# A nanobody against a Bacteroidales nuclear pore complex subunit

The nanobody covers a surface made mostly of β-strands and their adjoining loops, where hydrophobic side chains lie among acidic ones and a lysine. The target is a protein from a Bacteroidales bacterium, annotated as a nuclear pore complex subunit, and the sequence may represent just one domain. The structures are modeled, so read every effect on binding as a prediction.

Target sequence: MSAMIEPLVIQATHDCPDVILNKEMNCLEISGKALPENPKEFFNPIVDWIKEYAKEPNDETIISFKMEYINSASQKKIHDIILICKEIHERNNPVYIDWYYHPDDDGMKEEGETLSDLVKIPFRFFIY

Starting nanobody: EVQLVESGGGLVQPGGSLRLSCAASGRPLGYRSTGWYRQAPGKGRELVAGIRRNDGSTGYADSVKGRFTISRDNAKNTLYLQMNSLRPEDTAVYYCAFAFGPGSLEDVDGMDYWGQGTLVTVSS

This is the structural model for those sequences.
């Protein structure tokens, strides 16, 4: 039941990010713009997926965020996702948050740094 | 870590065939736009063939249509390029690539991961 979670794949739109959540392939990626009209409707399946994944995570968990824009409601949901990853880390299971930002986007860099300071799990920063 | 390793290049006579492979590790190819590119001596990289993530549709450069076929085996995480009826002007280093996140195969500068390349020489 919990070990064989089906992949969740959402194709990006103008308002919603691209999502690839696949335990078997060890691929957890969210990218693009996050300003959905209904943030709960969009993010709740993602949060629920990560909660199920966290019950029996892979030997190493890497979740990647390559965001062009995040509105305030989506920031809260991304924080929720990262807090679930923190629970995995606290059980001595390796976790990394890969945070991508444009070199010109000081705000996106600062958001990643703020989350890193708040949650205190390993972040790795990349420009794109 | 993401790695793309091309193989299958070599020396072949005009009219011959080669099959290139691109083995990927670290990330799945099946959720991504992926493609084969080539770089002839003294020229820039150009898209040869691609598979789009959205619907799996394929596209080809006009110079290779009808001769080259791109395919992907998701179970092996491997991209292929079957090259038939090879011509001397197909001589190049061939690269596979994909982009993390949404992107266009035609935007060479927008591709995030590249292999090291495999040399194809078409000569008598």
């Amino acid at each position: 039941m919990s070990a064989m979670i089906e992949p969740l794949v959402i194709q990006a739109t103008h308002d919603c990010p691209d999502v690839i959540l696949n335990k078997e392939m060890n691929c957890l990626e969210i990218s693009g713009k996050a300003l959905p009209e209904n943030p709960k409707e969009f993010f709740n399946p993602i949060v629920d997926w990560i909660k199920e994944y966290a019950k029996e995570p892979n030997d190493e968990t890497i979740i990647s965020f390559k965001m062009e824009y995040i509105n305030s409601a989506s920031q809260k949901k991304i924080h929720d996702i990262i807090l679930i990853c923190k629970e995995i880390h606290e059980r001595n299971n390796p976790v990394y948050i890969d945070w991508y930002y444009h070199p010109d986007d000081d705000g996106m860099k600062e958001e990643g740094e703020t989350l890193s300071d708040l949650v205190k799990i390993p972040f790795r920063f990349f420009i794109y | 870590e993401v790695q793309l390793v091309e193989s299958g290049g070599g020396l072949v006579q005009p009219g011959g065939s080669l099959r290139l492979s691109c083995a990927a590790s670290g990330r799945p190819l099946g959720y991504r736009s992926t493609g084969w590119y080539r770089q002839a001596p003294g020229k820039g990289r150009e898209l040869v063939a691609g598979i789009r993530r959205n619907d799996g549709s394929t596209g080809y450069a006009d110079s290779v249509k009808g001769r080259f076929t791109i395919s992907r085996d998701n179970a092996k995480n491997t991209l292929y390029l079957q090259m038939n009826s090879l011509r001397p002007e197909d001589t190049a280093v061939y690269y596979c690539a994909f982009a993390f996140g949404p992107g266009s195969l035609e935007d060479v500068d927008g591709m995030d991961y590249w292999g090291q390349g495999t040399l194809v020489t078409v000569s008598s």

Numbering runs sequentially along each chain rather than following an antibody scheme. At the start, the nanobody's CDR1 lies over target Val9, Ile20, Asn22, Met25, Cys27 and Glu29. CDR2 reaches target Asp18, and CDR3 meets target Glu29, Ser64, Lys66 and Tyr100. All edits are in the nanobody, and each mutant is compared with the working design, the best one so far.

## F100W, G101N and D112E

These CDR3 edits are computed to be unfavorable. Nanobody Phe100 normally rests on target Glu29, Ser64, Lys66 and Tyr100, Gly101 grazes target Ser31, and Asp112 forms a salt bridge with target Lys66. The mutant has no reliable pose. All three replacements are larger, so crowding is plausible, but none can be blamed individually.

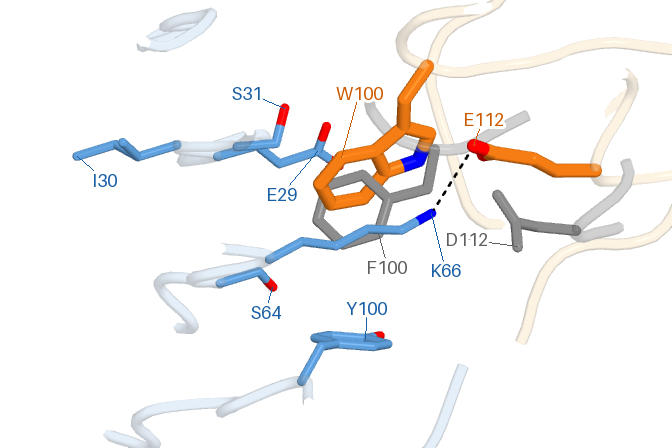
F100W and D112E near target Glu29, Ser64, Lys66 and Tyr100, with old side chains gray, new ones orange and target residues blue. These views use one predicted model apiece and draw its polar contacts as dashes; some don't hold up in repeat predictions, and the text doesn't count them.

## P28L and G110S

Predicted binding is weaker with this pair. Pro28 in CDR1 sits against target Met25 and Cys27, while Gly110 in CDR3 makes no lasting contact. Both edits change a loop's backbone preferences, but the mutant's placement is too uncertain to explain the loss.

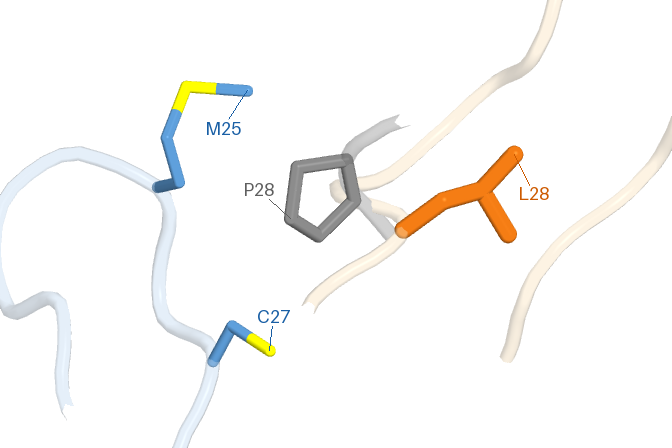
P28L, overlaid on the earlier design's pose, beside target Met25 and Cys27.

## P28W and Y31L

Together these CDR1 edits are computed to be unfavorable. Nanobody Tyr31 covers target Val9 and Ile20 and hydrogen-bonds to target Asn22, a bond that a leucine side chain cannot make. Tryptophan also adds considerable bulk where Pro28 meets target Met25 and Cys27. No dependable pose emerges.

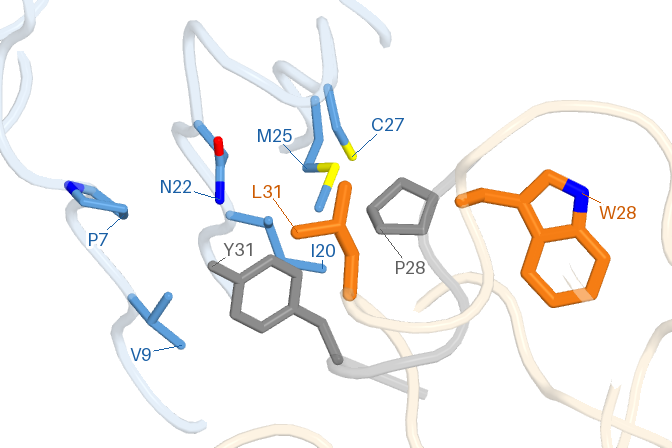
Y31L and P28W near target Val9, Ile20, Asn22, Met25 and Cys27.

## R27F and G101T

This mutant's predicted binding is weaker. Phenylalanine removes the charge that pairs Arg27 in CDR1 with target Glu29, and threonine adds a branched side chain at Gly101, close to target Ser31. Either could contribute, and the model cannot place the mutant with confidence.

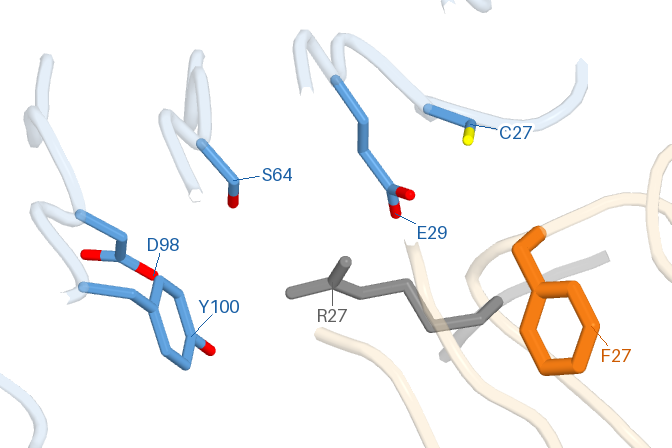
R27F near target Cys27, Glu29, Ser64 and Tyr100.

## G103W

On its own, this CDR3 edit is computed to be unfavorable. Nanobody Gly103 has no consistent contact to lose, yet the tryptophan mutant finds no convincing pose. A disturbed loop shape is one possible cause. The starting sequence remains the working design.

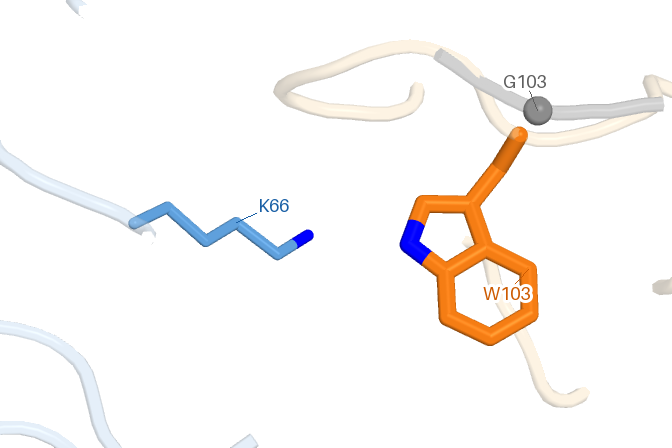
G103W near target Lys66.

## P28L and R32Y

Predicted binding is stronger, and this mutant becomes the working design. In CDR1, Tyr32 replaces arginine's salt bridge to target Glu29 with a hydrogen bond and lies against both that residue and target Ile20. Its ring and hydroxyl seem suited to a patch that is partly hydrophobic and partly acidic.

Nanobody Leu28 keeps target Met25 but gives up target Cys27, which nanobody Arg27 now touches. In CDR3, Phe100 gains target Ser31 and Pro102 gains target Lys66. P28L also appeared in a weaker mutant, which points toward R32Y without isolating its effect.

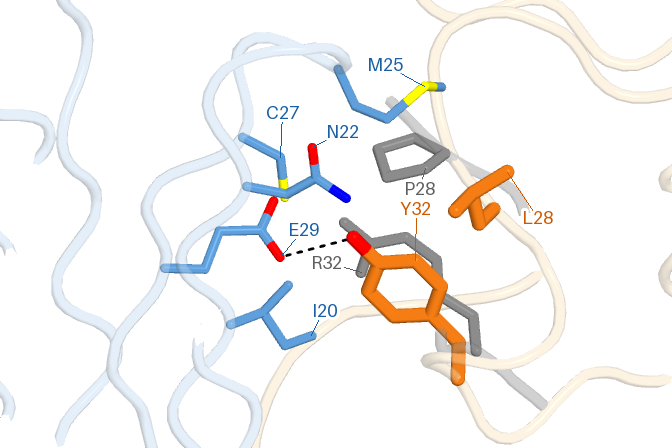
R32Y and P28L near target Ile20, Met25, Cys27 and Glu29.

## F100M and G110S

This CDR3 pair is computed to be favorable and is carried forward. Nanobody Met100 retains phenylalanine's packing on target Glu29, Lys66 and Tyr100 and its backbone hydrogen bond to Lys66, but loses target Ser31 and Ser64. Ser110, like the glycine before it, only brushes target Lys66.

Nanobody Pro102 leaves target Lys66 and Glu68 and picks up target Ala12, while Arg53 in CDR2 loses its packing on target Gln11. Flexible methionine may let the loop settle differently, though the contacts offer no clear explanation for the gain.

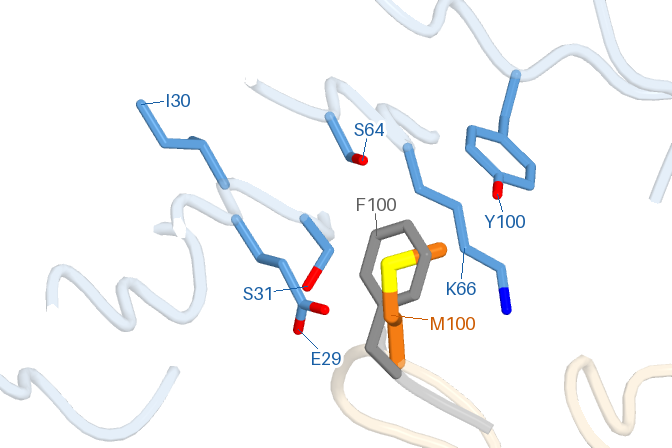
F100M near target Glu29, Ser31, Ser64, Lys66 and Tyr100.

## R53S and P102W

With these edits, predicted binding is much weaker. Serine cannot reproduce the salt bridge between Arg53 in CDR2 and target Asp18. In CDR3, tryptophan may be too large for the place Pro102 occupies against target Ala12 and Gly32. The mutant's pose is unresolved.

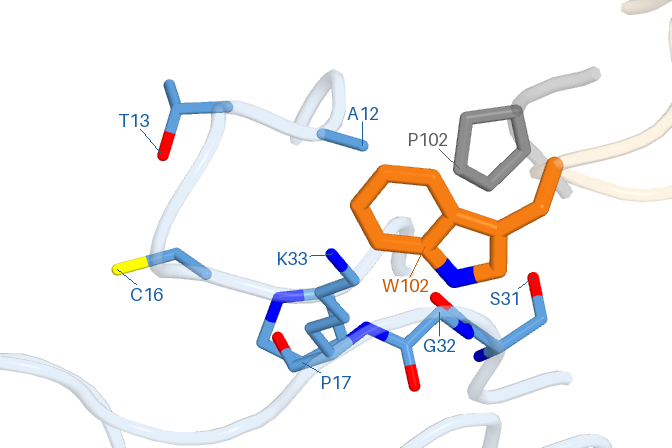
P102W, overlaid on the earlier design's pose, near target Ala12, Ser31 and Gly32.

## G103W

Made in the current working design, this edit is computed to be unfavorable. Neither glycine nor tryptophan at this CDR3 position stays in touch with the target. The large ring gains no steady partner, and the contacts leave the loss unexplained.

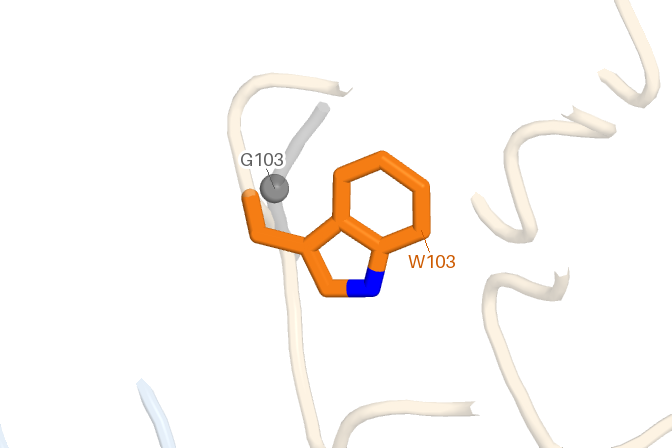
G103W, with no target residue close enough to be drawn.

## G26T and G101F

The combination is computed to be strongly unfavorable, and no trustworthy pose results. Gly26 in CDR1 only skims target Met25, but Gly101 in CDR3 now makes a backbone hydrogen bond to target Ser31. Such a close approach may leave no room for a phenyl ring.

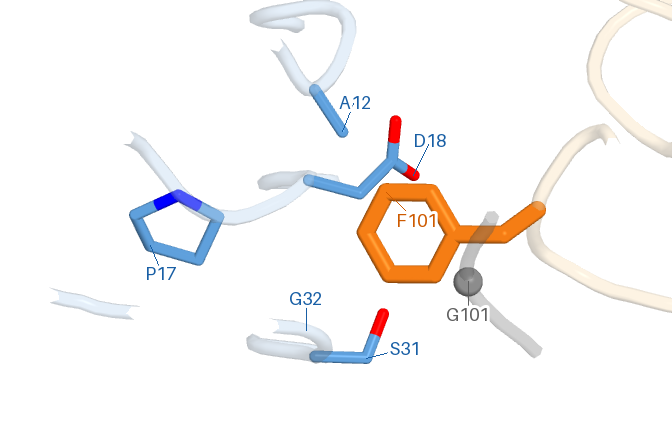
G101F, overlaid on the earlier design's pose, near target Ala12, Asp18, Ser31 and Gly32.

## Y31H and S110E

Predicted binding becomes far weaker. In CDR1, histidine is shorter and more polar than Tyr31, so it may fail both to cover target Val9 and Ile20 and to reach target Asn22. In CDR3, glutamate adds length and charge where Ser110 grazes target Lys66. With the pose uncertain, no new salt bridge can be assumed.

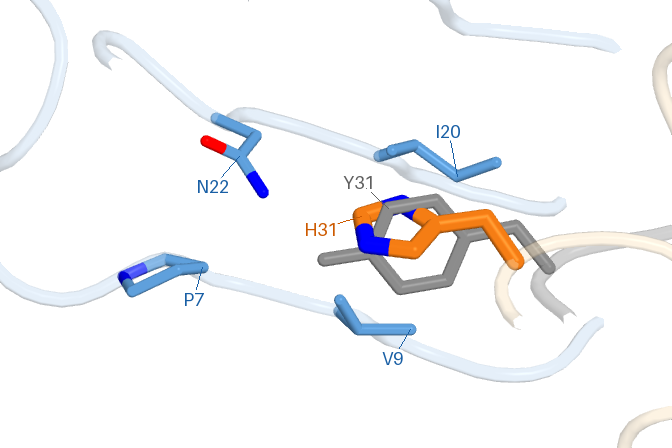
Y31H near target Pro7, Val9, Ile20 and Asn22.

## L28F and G101L

These edits are computed to be highly unfavorable, leaving no credible pose. Phenylalanine enlarges the CDR1 side chain resting on target Met25, and leucine replaces the CDR3 glycine whose backbone bonds to target Ser31. Every replacement of nanobody Gly101 so far accompanies weaker predicted binding, although always alongside other edits.

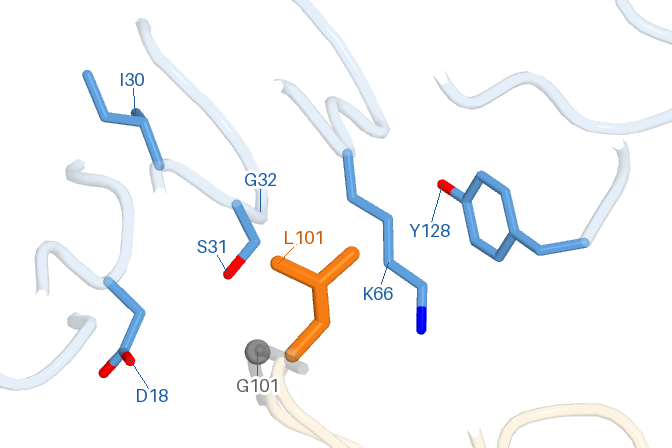
G101L, overlaid on the earlier design's pose, near target Asp18, Ser31, Gly32 and Lys66.

## A99P, G103W and D109T

Predicted binding is much stronger, and all three CDR3 edits enter the working design. Where glycine made no steady contact, nanobody Trp103 spreads over target Ser31, Gly32, Lys66 and Tyr128. Pro99 touches target Lys66 as lightly as alanine did, and Thr109 just reaches target Tyr128, where aspartate had no stable partner. Nanobody Met100 also gains target Ser64, and Tyr113 hydrogen-bonds to target Glu29.

G103W alone gave weaker predicted binding in this same background, so its contribution appears to depend on one or both companions. Proline's rigidity or the removal of aspartate's charge may help the loop present the ring.

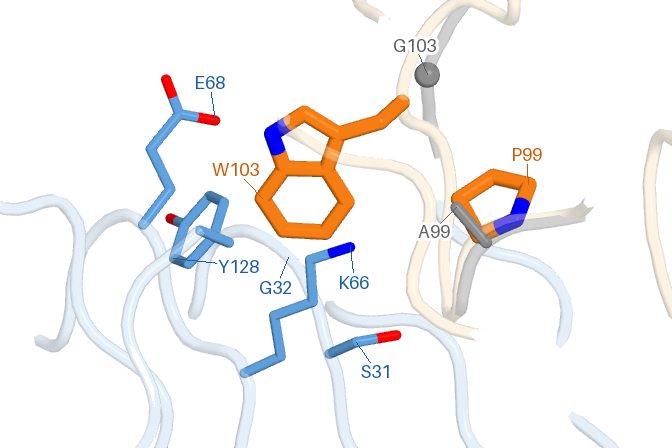
G103W and A99P near target Ser31, Gly32, Lys66, Glu68 and Tyr128.

## Y32L, P102R and Y113D

This set is computed to be very unfavorable. It removes the tyrosine hydroxyls that CDR1 Tyr32 and CDR3 Tyr113 offer to target Glu29, and aspartate could repel that residue. Arginine also replaces compact Pro102 against target Ala12 and Gly32. The mutant cannot be placed reliably, and the effects cannot be separated.

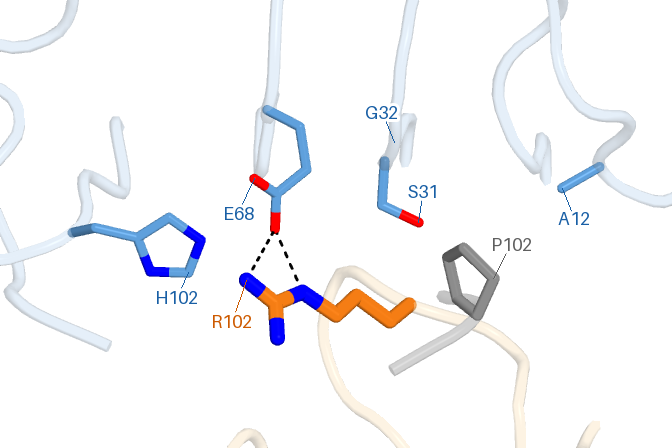
P102R near target Ala12, Ser31, Gly32 and Glu68.

## D112I

This single edit makes predicted binding far weaker. Asp112 in CDR3 both lies against target Lys66 and forms a salt bridge with it. Isoleucine cannot pair with the charge, and the mutant lacks a well-defined pose. Since glutamate also appeared in a weaker mutant, aspartate's short reach may matter as well as its charge.

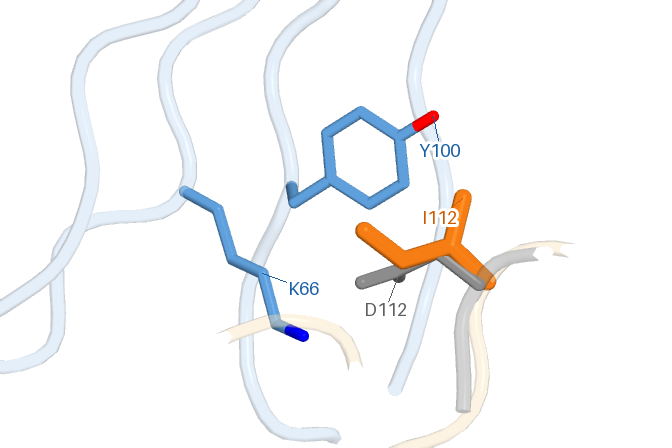
D112I, overlaid on the earlier design's pose, near target Lys66 and Tyr100.

## L28P, M100F and W103R

The mutant is computed to be strongly unfavorable and has no settled pose. Two edits restore starting residues, at the CDR1 contact with target Met25 and the CDR3 contact around target Tyr100. The third replaces nanobody Trp103 with arginine, which probably loses the broad ring contact and may repel target Lys66.

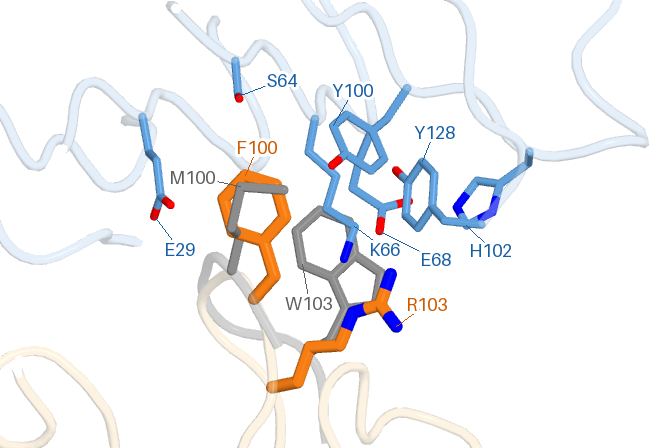
M100F and W103R near target Glu29, Ser64, Lys66, Tyr100 and Tyr128.

## L28Y and S110D

Here predicted binding is weaker. Tyr28 in CDR1 only grazes target Met25, against which leucine packs. Asp110 in CDR3 keeps the backbone hydrogen bond that serine now makes to target Lys66, but adds no salt bridge. Nanobody Met100 loses its own backbone bond to that lysine, and either loss could explain the result.

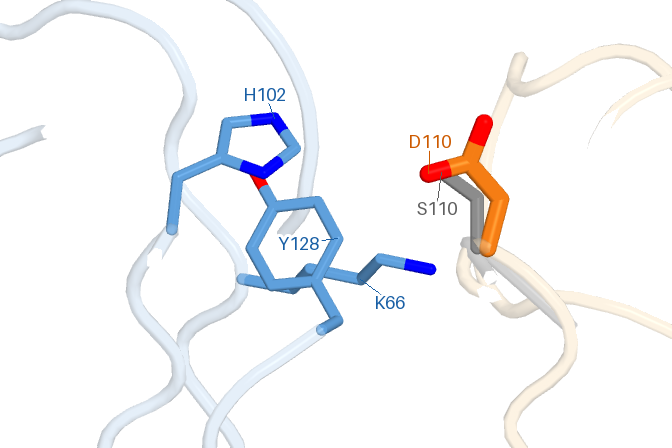
S110D near target Lys66, His102 and Tyr128.

## S33D

This CDR1 edit is computed to be favorable and is kept. Neither serine nor aspartate makes a lasting target contact, but Asn54 in CDR2 gains a hydrogen bond to target Gln11. The effect is presumably indirect, perhaps through the positioning of the neighboring loop.

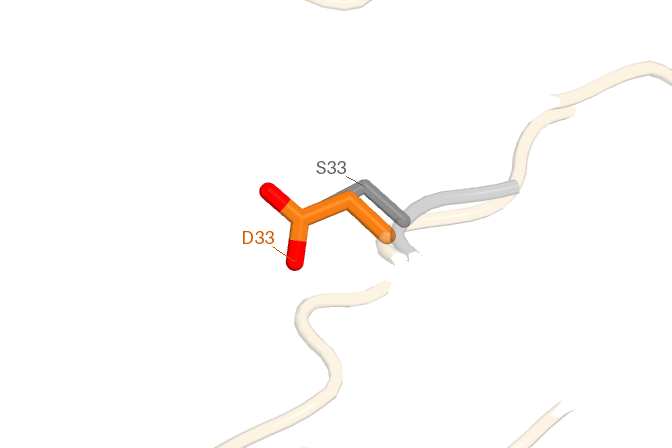
S33D, with no target residue close enough to be drawn.

## The resulting design

The S33D mutant is the best overall, with a confidently modeled interface and much stronger predicted binding than the start. It carries P28L, R32Y, S33D, A99P, F100M, G103W, D109T and G110S.

Final nanobody: EVQLVESGGGLVQPGGSLRLSCAASGRLLGYYDTGWYRQAPGKGRELVAGIRRNDGSTGYADSVKGRFTISRDNAKNTLYLQMNSLRPEDTAVYYCAFPMGPWSLEDVTSMDYWGQGTLVTVSS

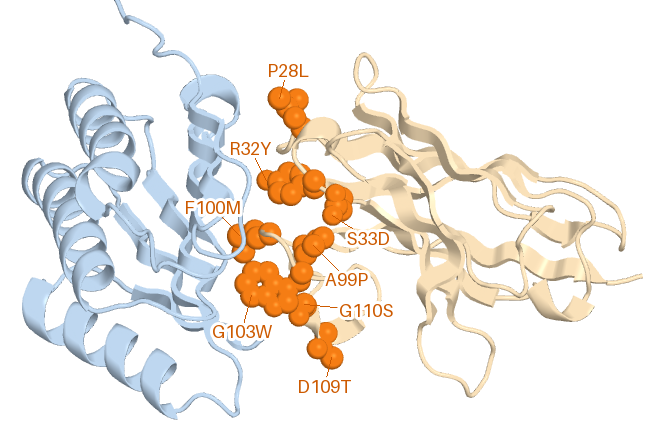
The final complex, with the target pale blue, the nanobody pale orange and side chains that differ from the start as orange spheres.

## What this target wants

The predictions favor a CDR3 gathered around target Lys66. Nanobody Asp112 supplies the opposite charge, Met100 and Ser110 supply backbone hydrogen bonds, and Met100 and Trp103 supply packing. The tryptophan is favored only in the loop that also carries Pro99 and Thr109. Compact Gly101 and Pro102 suit the close approach to target Ala12, Ser31 and Gly32.

Around target Glu29, the favored partners are nanobody Arg27 for charge and Tyr32 and Tyr113 for hydrogen bonds. Nanobody Tyr31 combines hydrophobic cover of target Val9 and Ile20 with a bond to target Asn22, while aliphatic Leu28 meets target Met25. In CDR2, Arg53 pairs with target Asp18, and Asn54 reaches target Gln11 once nanobody Asp33 is present.

The predictions argue against a hydrophobic replacement for nanobody Asp112. More tentatively, because these edits came in groups, they disfavor larger residues at nanobody positions 101 and 102, aromatic rings at 28, acidic residues at 110, and the loss of Arg27, Arg53 or the interface tyrosines.